Side-chain choices in a minibinder for an Actinomyces YbjN domain-containing protein

The binder covers a stretch of beta sheet on the YbjN domain-containing protein from Actinomyces, along with neighboring loops and helices. This surface mixes hydrophobic and charged side chains.

Target sequence: MSVQPALTLTRVENWLSQRGIAAGPEEDGAVFMGFPGCDIGVYLHDEEAALVVAGMWRGRPAAERLDEMRAFIDTQHRSTYGPDLAVTPAHDPSSLLLSTQMVAYIGAGMSDVQLDAFMDMGLGMTRAFFSAVEDRFPELITWEED

Starting binder, a three-helix design and the first lead: MSRIDRLAIKYVKGEPLTSEEAAELKKFFKFVLRVAERNGDPKIDDDSEEFEEIMKLFLKGYVEYLKSR

The predicted pose of the binder on its target:
Amino acid sequence: MSVQPALTLTRVENWLSQRGIAAGPEEDGAVFMGFPGCDIGVYLHDEEAALVVAGMWRGRPAAERLDEMRAFIDTQHRSTYGPDLAVTPAHDPSSLLLSTQMVAYIGAGMSDVQLDAFMDMGLGMTRAFFSAVEDRFPELITWEED
Amino acid sequence: MSRIDRLAIKYVKGEPLTSEEAAELKKFFKFVLRVAERNGDPKIDDDSEEFEEIMKLFLKGYVEYLKSR
Repeated sequence: MSVQPALTLTRVENWLSQRGIAAGPEEDGAVFMGFPGCDIGVYLHDEEAALVVAGMWRGRPAAERLDEMRAFIDTQHRSTYGPDLAVTPAHDPSSLLLSTQMVAYIGAGMSDVQLDAFMDMGLGMTRAFFSAVEDRFPELITWEED
Repeated sequence: MSRIDRLAIKYVKGEPLTSEEAAELKKFFKFVLRVAERNGDPKIDDDSEEFEEIMKLFLKGYVEYLKSR
């Protein structure tokens, strides 16, 4: 059975750097990057041998809109392949946080082609989902577009 | 279902976690909080009562999402 090169956070950082994506390293196996409507983190989970791409939308719907947000997420899951989506209380519990997650299991390693495909898909689908949220809920956009 | 998902469910149910399991779940939640800080949330001290309260609320919502899938 063929084994691919081990995935390391350095390989992820190099991937980001080669594409000019500004990302700051953080402690505990993660890197983070910002976009106009979301922030994205990439986490190397050693115990599960997993690479996680997680996103958080910058909008903060009121907590009273929980059912509406869940219904939108259900619609997206039925119609489109994409990341796992969640709606949770934000730090301010009167507000909601929309988040995404994509996971690759890397116990057999990851080739450069696999890493490129996963990172491109992870970042791309996350941003596309949040763009779809913005199209549906334009009233919740409170940040400046570049 | 990932190992983190299983640990989150265990935690929300109130089942005891080993020291290693608790540390693993806390490490993942710290990553979530780092994304949230960049996203505009205030920084939360790892040792604070607030940290534990936010972790509980977040994981409760996350487990409800897992059940709906």

All structures and binding effects here are computed, so however plausible, they remain unmeasured predictions.

Problem: Binder loop residue Ile44 rests against target His91. Would I44K make the binder better?

Solution: Probably not; it looks worse. No reliable bound arrangement emerges, so contacts cannot explain why.

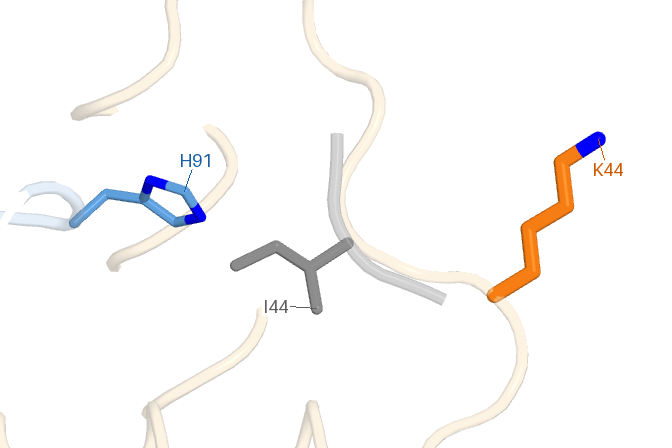
I44K overlaid on the earlier pose near target His91, with the old side chain gray, the new one orange and target residues blue. Only one of the repeated predictions is pictured each time, with dashes for its possible hydrogen bonds; the text goes by what most predictions agree on, which may be fewer bonds.

Problem: Val35, in the binder's second helix, touches target Phe32, Asp39 and Met56. Report the expected binding outcome of V35S.

Solution: Likely comparable to the current lead. Serine keeps the Met56 contact and hydrogen-bonds to Asp39, perhaps offsetting the lost hydrophobic packing.

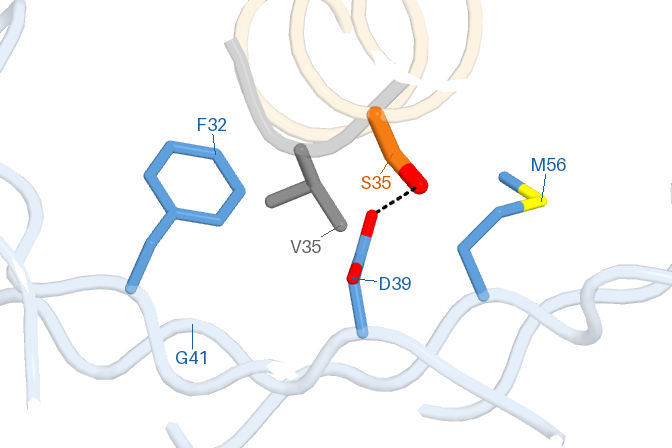
V35S among target Phe32, Asp39, Gly41 and Met56.

Problem: Binder Ala36 touches target Met56, binder Asp41 pairs with target Arg60, and binder Asp41 and Ile54 both meet target His91. If A36L, D41F and I54V were made, would binding suffer?

Solution: Yes, binding is predicted to suffer. The design has no dependable pose, and no single substitution can be blamed.

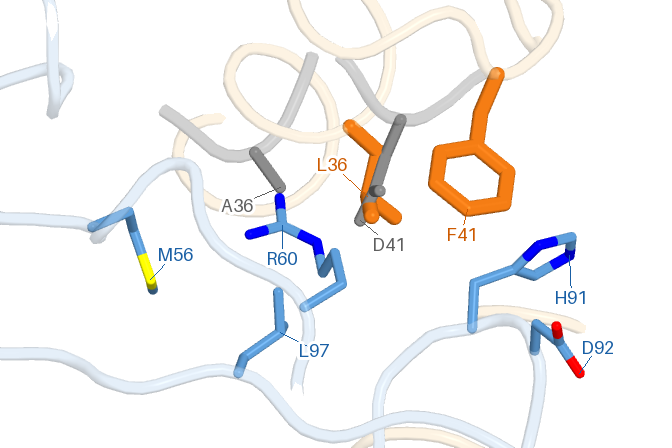
D41F and A36L near target Met56, Arg60 and His91.

Problem: Binder Ala36 faces target Met56 from the second helix. Would A36V alone make the binder better?

Solution: Probably not; it looks worse. The binder's placement becomes uncertain, so crowding by the branched side chain is only a guess.

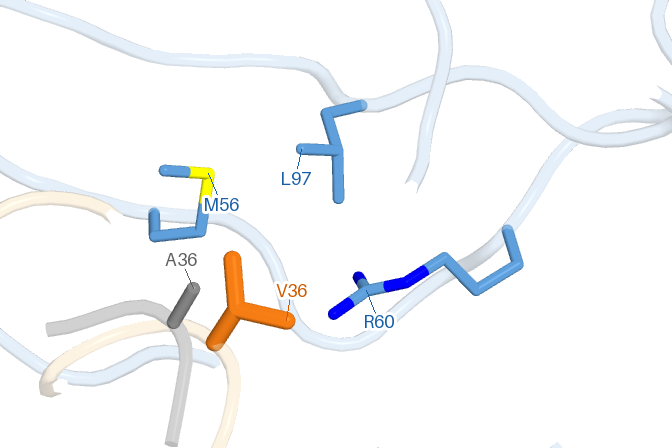
A36V near target Met56, Arg60 and Leu97.

Problem: Binder loop residue Asp41 forms a salt bridge with target Arg60 and touches His91. Report the expected outcome of D41R.

Solution: Likely impaired relative to the current lead. No convincing pose results, but placing a positive charge beside Arg60 plausibly turns attraction into repulsion.

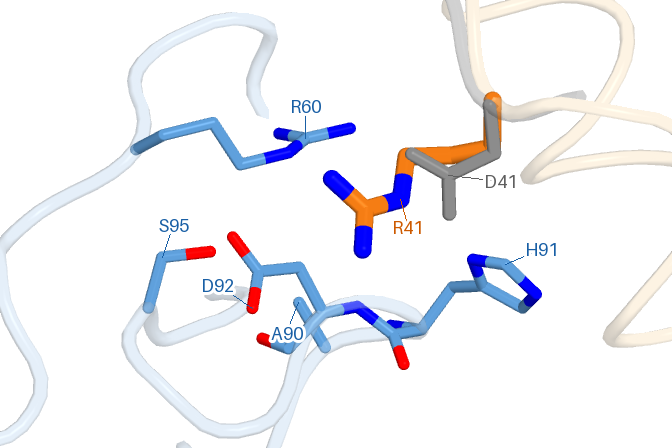
D41R near target Arg60, His91 and Asp92.

Problem: Val32, in the binder's second helix, contacts target Met56. If V32F were made, would binding suffer?

Solution: No, it is expected to hold steady. The ring also reaches target Ala54 and Gln101, without evident benefit. The starting design remains the lead.

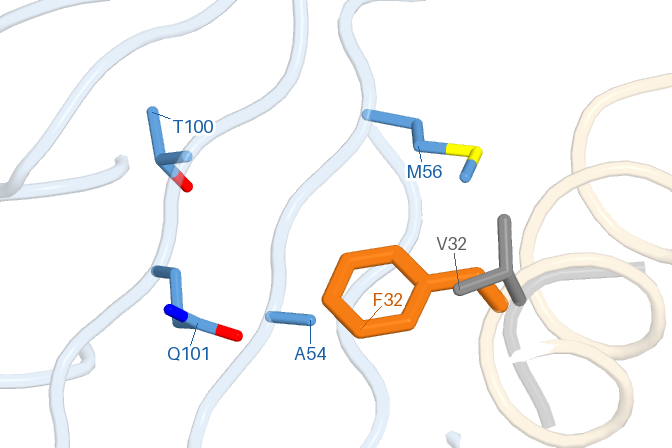
V32F beside target Ala54, Met56 and Gln101.

Problem: Ile54, in the binder's third helix, leans on target His91. Would I54Y make the binder better?

Solution: Probably, yes, and this design becomes the current lead. Tyrosine lies against target Ala90 and His91 and hydrogen-bonds to the backbone of Pro89 and His91. A long ring tipped with a hydroxyl seems to suit this loop.

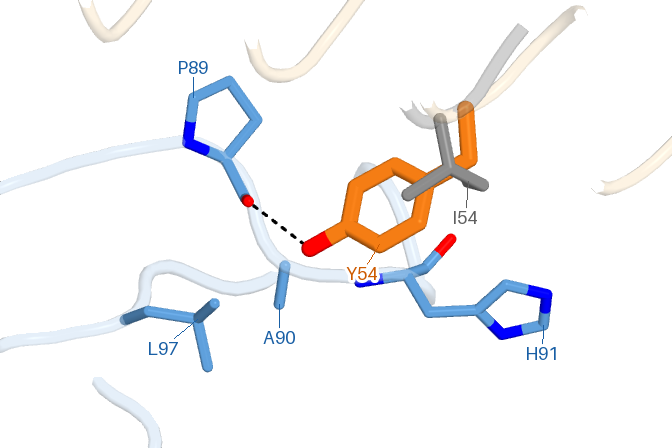
I54Y beside target Pro89, Ala90 and His91.

Problem: Binder Val35 now touches target Phe32 and Met56. Report the expected binding outcome of V35F.

Solution: Likely much improved, so V35F is carried forward. Phenylalanine keeps both contacts and adds target Asp39, Ile40, Gly41, Ala54 and Gly55. The glycines and alanine probably leave a hollow in the sheet that a ring fills better than valine or serine.

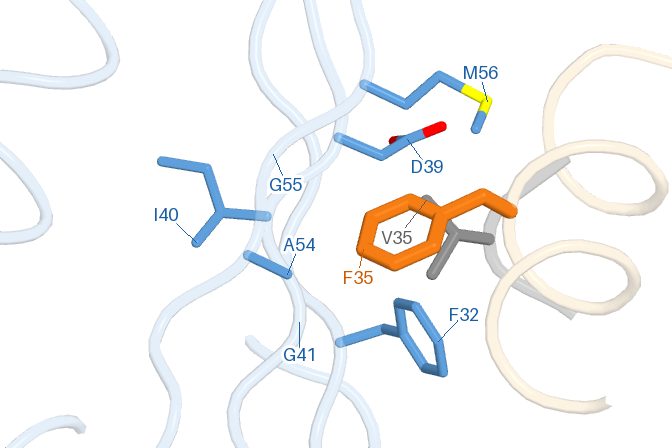
V35F among target Phe32, Gly41, Ala54, Gly55 and Met56.

Problem: Binder Ser2 has no steady partner, binder Phe28 grazes target Tyr43 and Gln101, and binder Phe58 meets target Thr88. If S2H, F28W and F58Y were made, would binding suffer?

Solution: No, predicted binding actually improves, and all three join the lead. His2 hydrogen-bonds to target Asp84 and Tyr105 and touches Val103, Trp28 hydrogen-bonds to Gln101, and Tyr58 stays on Thr88. The added polar contacts may help, but individual contributions cannot be separated.

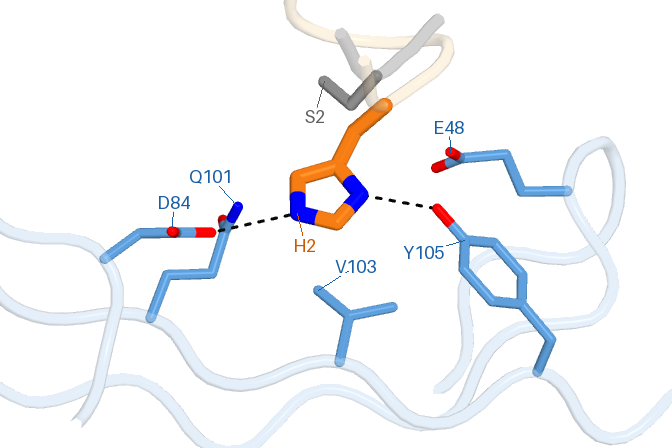
S2H near target Asp84, Val103 and Tyr105.

Problem: Binder Tyr54 holds the target's Pro89 to His91 stretch through packing and backbone hydrogen bonds. Would Y54H make the binder better?

Solution: Probably not; it looks far worse. Only packing against His91 survives. Histidine is presumably too short to make tyrosine's hydrogen bonds.

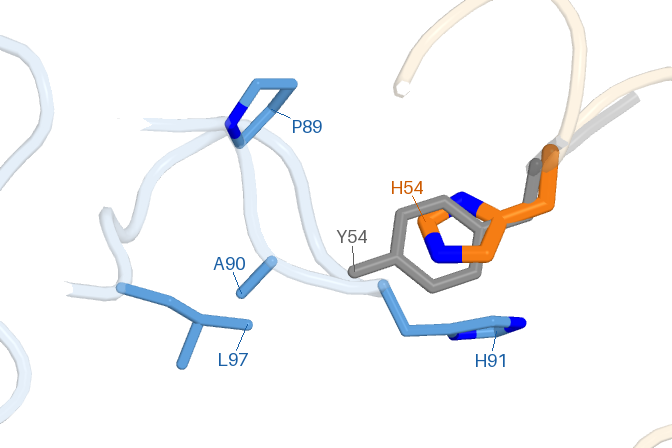
Y54H beside target Pro89, Ala90 and His91.

Problem: Arg34, in the binder's second helix, touches target Phe32 and hydrogen-bonds to the backbone of Glu27 and Asp28. Report the expected outcome of R34W.

Solution: Likely severely impaired. Tryptophan keeps the Phe32 contact but loses both bonds, suggesting that this acidic loop prefers arginine's flexible, positively charged donor.

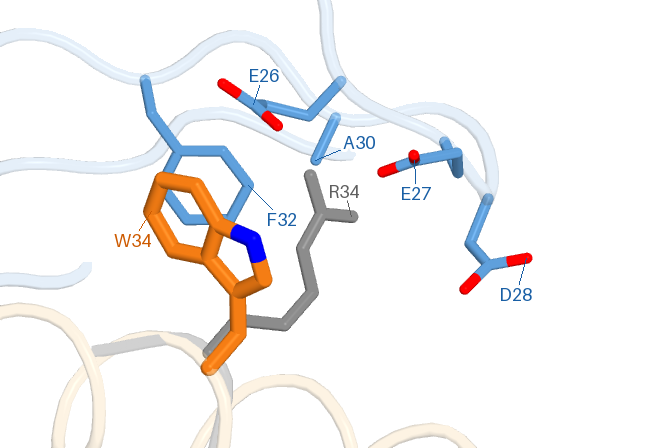
R34W near target Glu27, Asp28 and Phe32.

Problem: Binder Phe35 covers the target sheet around Gly41 and Gly55. If F35V were made, would binding suffer?

Solution: Yes, modelled binding suffers greatly. Valine reaches only target Phe32, Asp39 and Met56, and binder His2 and Trp28 lose their hydrogen bonds. The ring may help seat the whole binder.

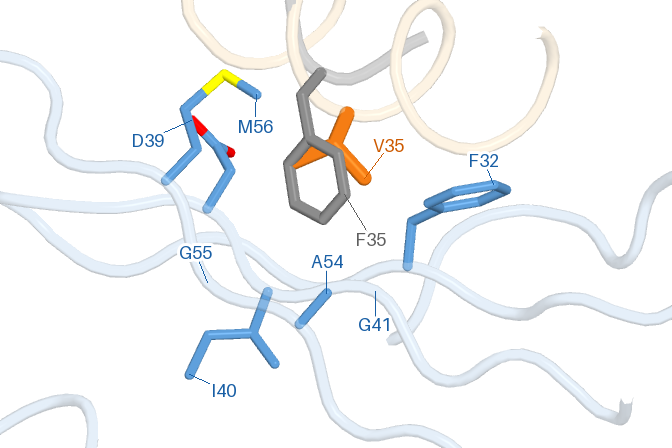
F35V among target Phe32, Asp39, Gly41 and Met56.

Problem: Binder Asn39 hydrogen-bonds to the target backbone at Arg58, and binder Tyr54 does so at Pro89 and His91. Binder Tyr58 contacts target Thr88. Would N39D, Y54T and Y58W make the binder better?

Solution: Probably not; the design looks far worse. Binder Asp39 gains salt bridges to target Arg58 and Arg60. However, Thr54 loses the backbone bonds despite bonding to His91, and Trp58 only brushes target Thr88, Pro89 and Leu97. Losing Tyr54 plausibly contributes, given Y54H, though the effects are entangled.

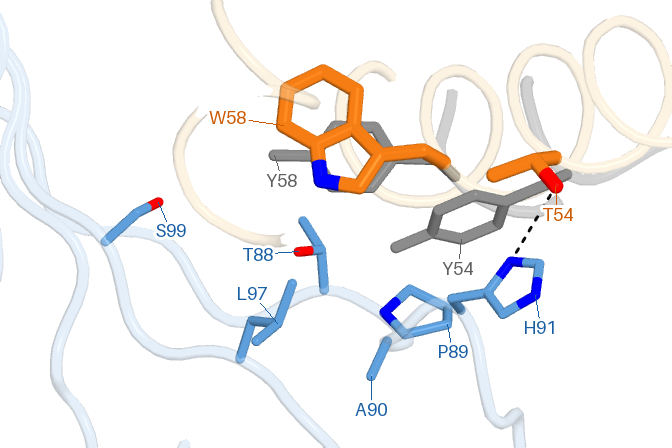
Y54T and Y58W near target Thr88, Pro89, His91 and Leu97.

Problem: Binder Phe35 sits on the sheet, and binder Ile44 on target His91. Binder Tyr65 touches target Ile73 and Ala86 and hydrogen-bonds to His77 and the Leu85 backbone. Report the expected outcome of combining F35V, I44T and Y65F.

Solution: Likely much impaired. The binder adopts a different pose: Val35 meets target Asp39, Met56 and Arg58, Thr44 has no stable contact, and Phe65 moves to target Leu66, Val87, Thr88 and Pro89. F35V is costly alone, so the other two cannot be judged.

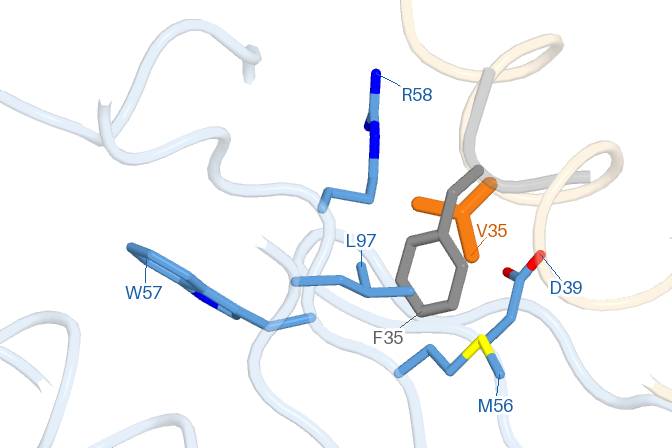
F35V near target Asp39, Met56 and Arg58, with the old binder overlaid on the new pose.

Problem: Arg3, in the binder's first helix, lies against target Glu47 and Glu48, its backbone bonding to the latter. If R3N were made, would binding suffer?

Solution: No, it is predicted to hold steady, and the lead keeps Arg3. Asparagine merely skims target Asp46 and Tyr105. Arginine may contribute little here, or a new salt bridge from binder Arg69 to target Asp84 may compensate.

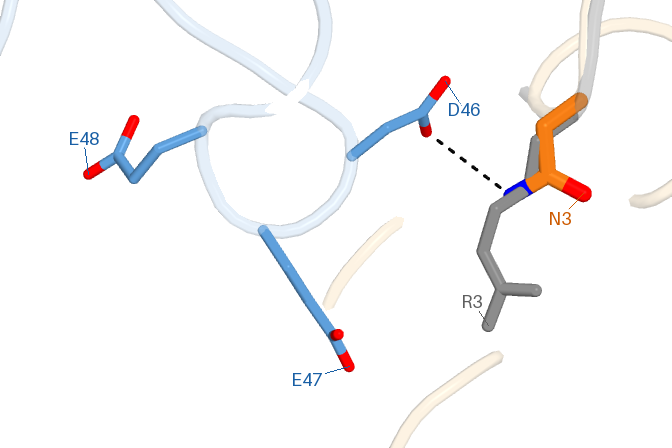
R3N near target Asp46, Glu47 and Glu48.

Problem: Binder Ala36 now makes only glancing contact with target Met56 and Arg60. Would A36W make the binder better?

Solution: Probably not; it looks far worse. Tryptophan reaches target Met56, Ala90, His91 and Leu97, but binder His2 and Trp28 lose their bonds to target Asp84 and Gln101, respectively. Together with A36V, this suggests that bulk here disturbs the fit.

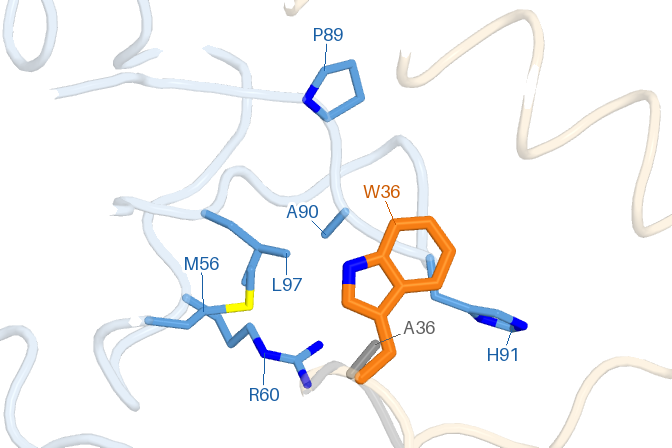
A36W among target Met56, Ala90, His91 and Leu97.

Problem: Tyr65, in the binder's third helix, contacts target Ile73, His77, Leu85 and Ala86. Report the expected binding outcome of Y65N.

Solution: Likely improved, so this design becomes the current lead. Asparagine touches Ala86 and hydrogen-bonds to the backbone of target Val87. Binder Ser68 gains a hydrogen bond to target Asp74, and binder Arg69 a salt bridge to target Asp84. The smaller side chain may let the helix end settle closer.

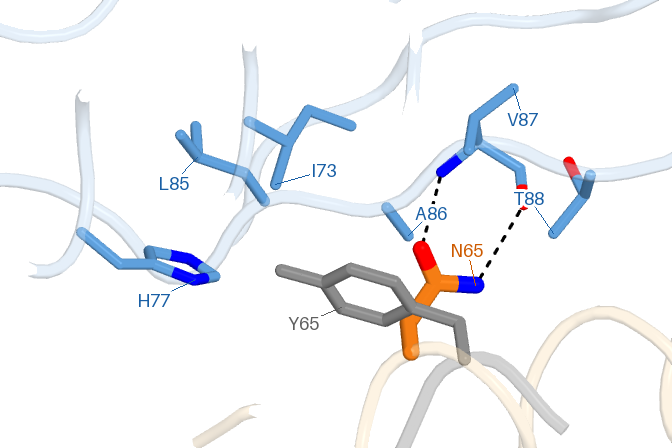
Y65N near target His77, Leu85, Ala86 and Val87.

The best design overall carries S2H, F28W, V35F, I54Y, F58Y and Y65N. It ranks far above the start in predicted binding, and its interface is modelled with confidence.

Final sequence: MHRIDRLAIKYVKGEPLTSEEAAELKKWFKFVLRFAERNGDPKIDDDSEEFEEYMKLYLKGYVENLKSR

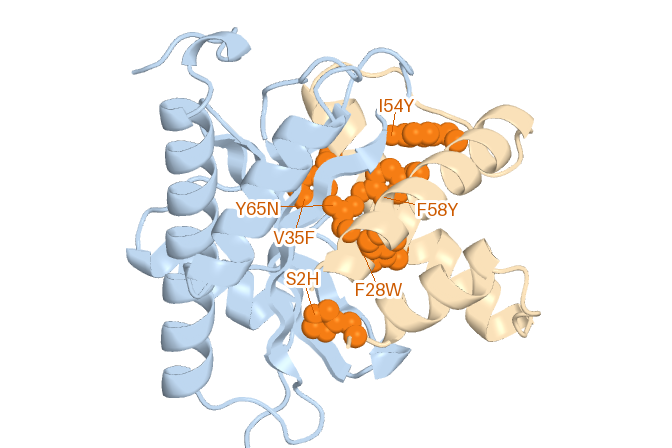
The final complex, with the target pale blue, the binder pale orange and side chains that differ from the start as orange spheres.

Against this target, the predictions most strongly favor three binder residues: Phe35 to fill the sheet surface, Tyr54 to bond with the backbone around target His91, and Arg34 to bond with the acidic loop. They also favor a negative charge at binder position 41, isoleucine over lysine at 44, a compact polar asparagine at 65, and His2, Trp28 and Tyr58 as a group. Binder positions 3 and 32 tolerate the substitutions tried.

The predictions argue against enlarging binder Ala36, putting positive charge at 41 or 44, and shortening Phe35 or Tyr54. Extra bulk appears useful only where the target has room for it.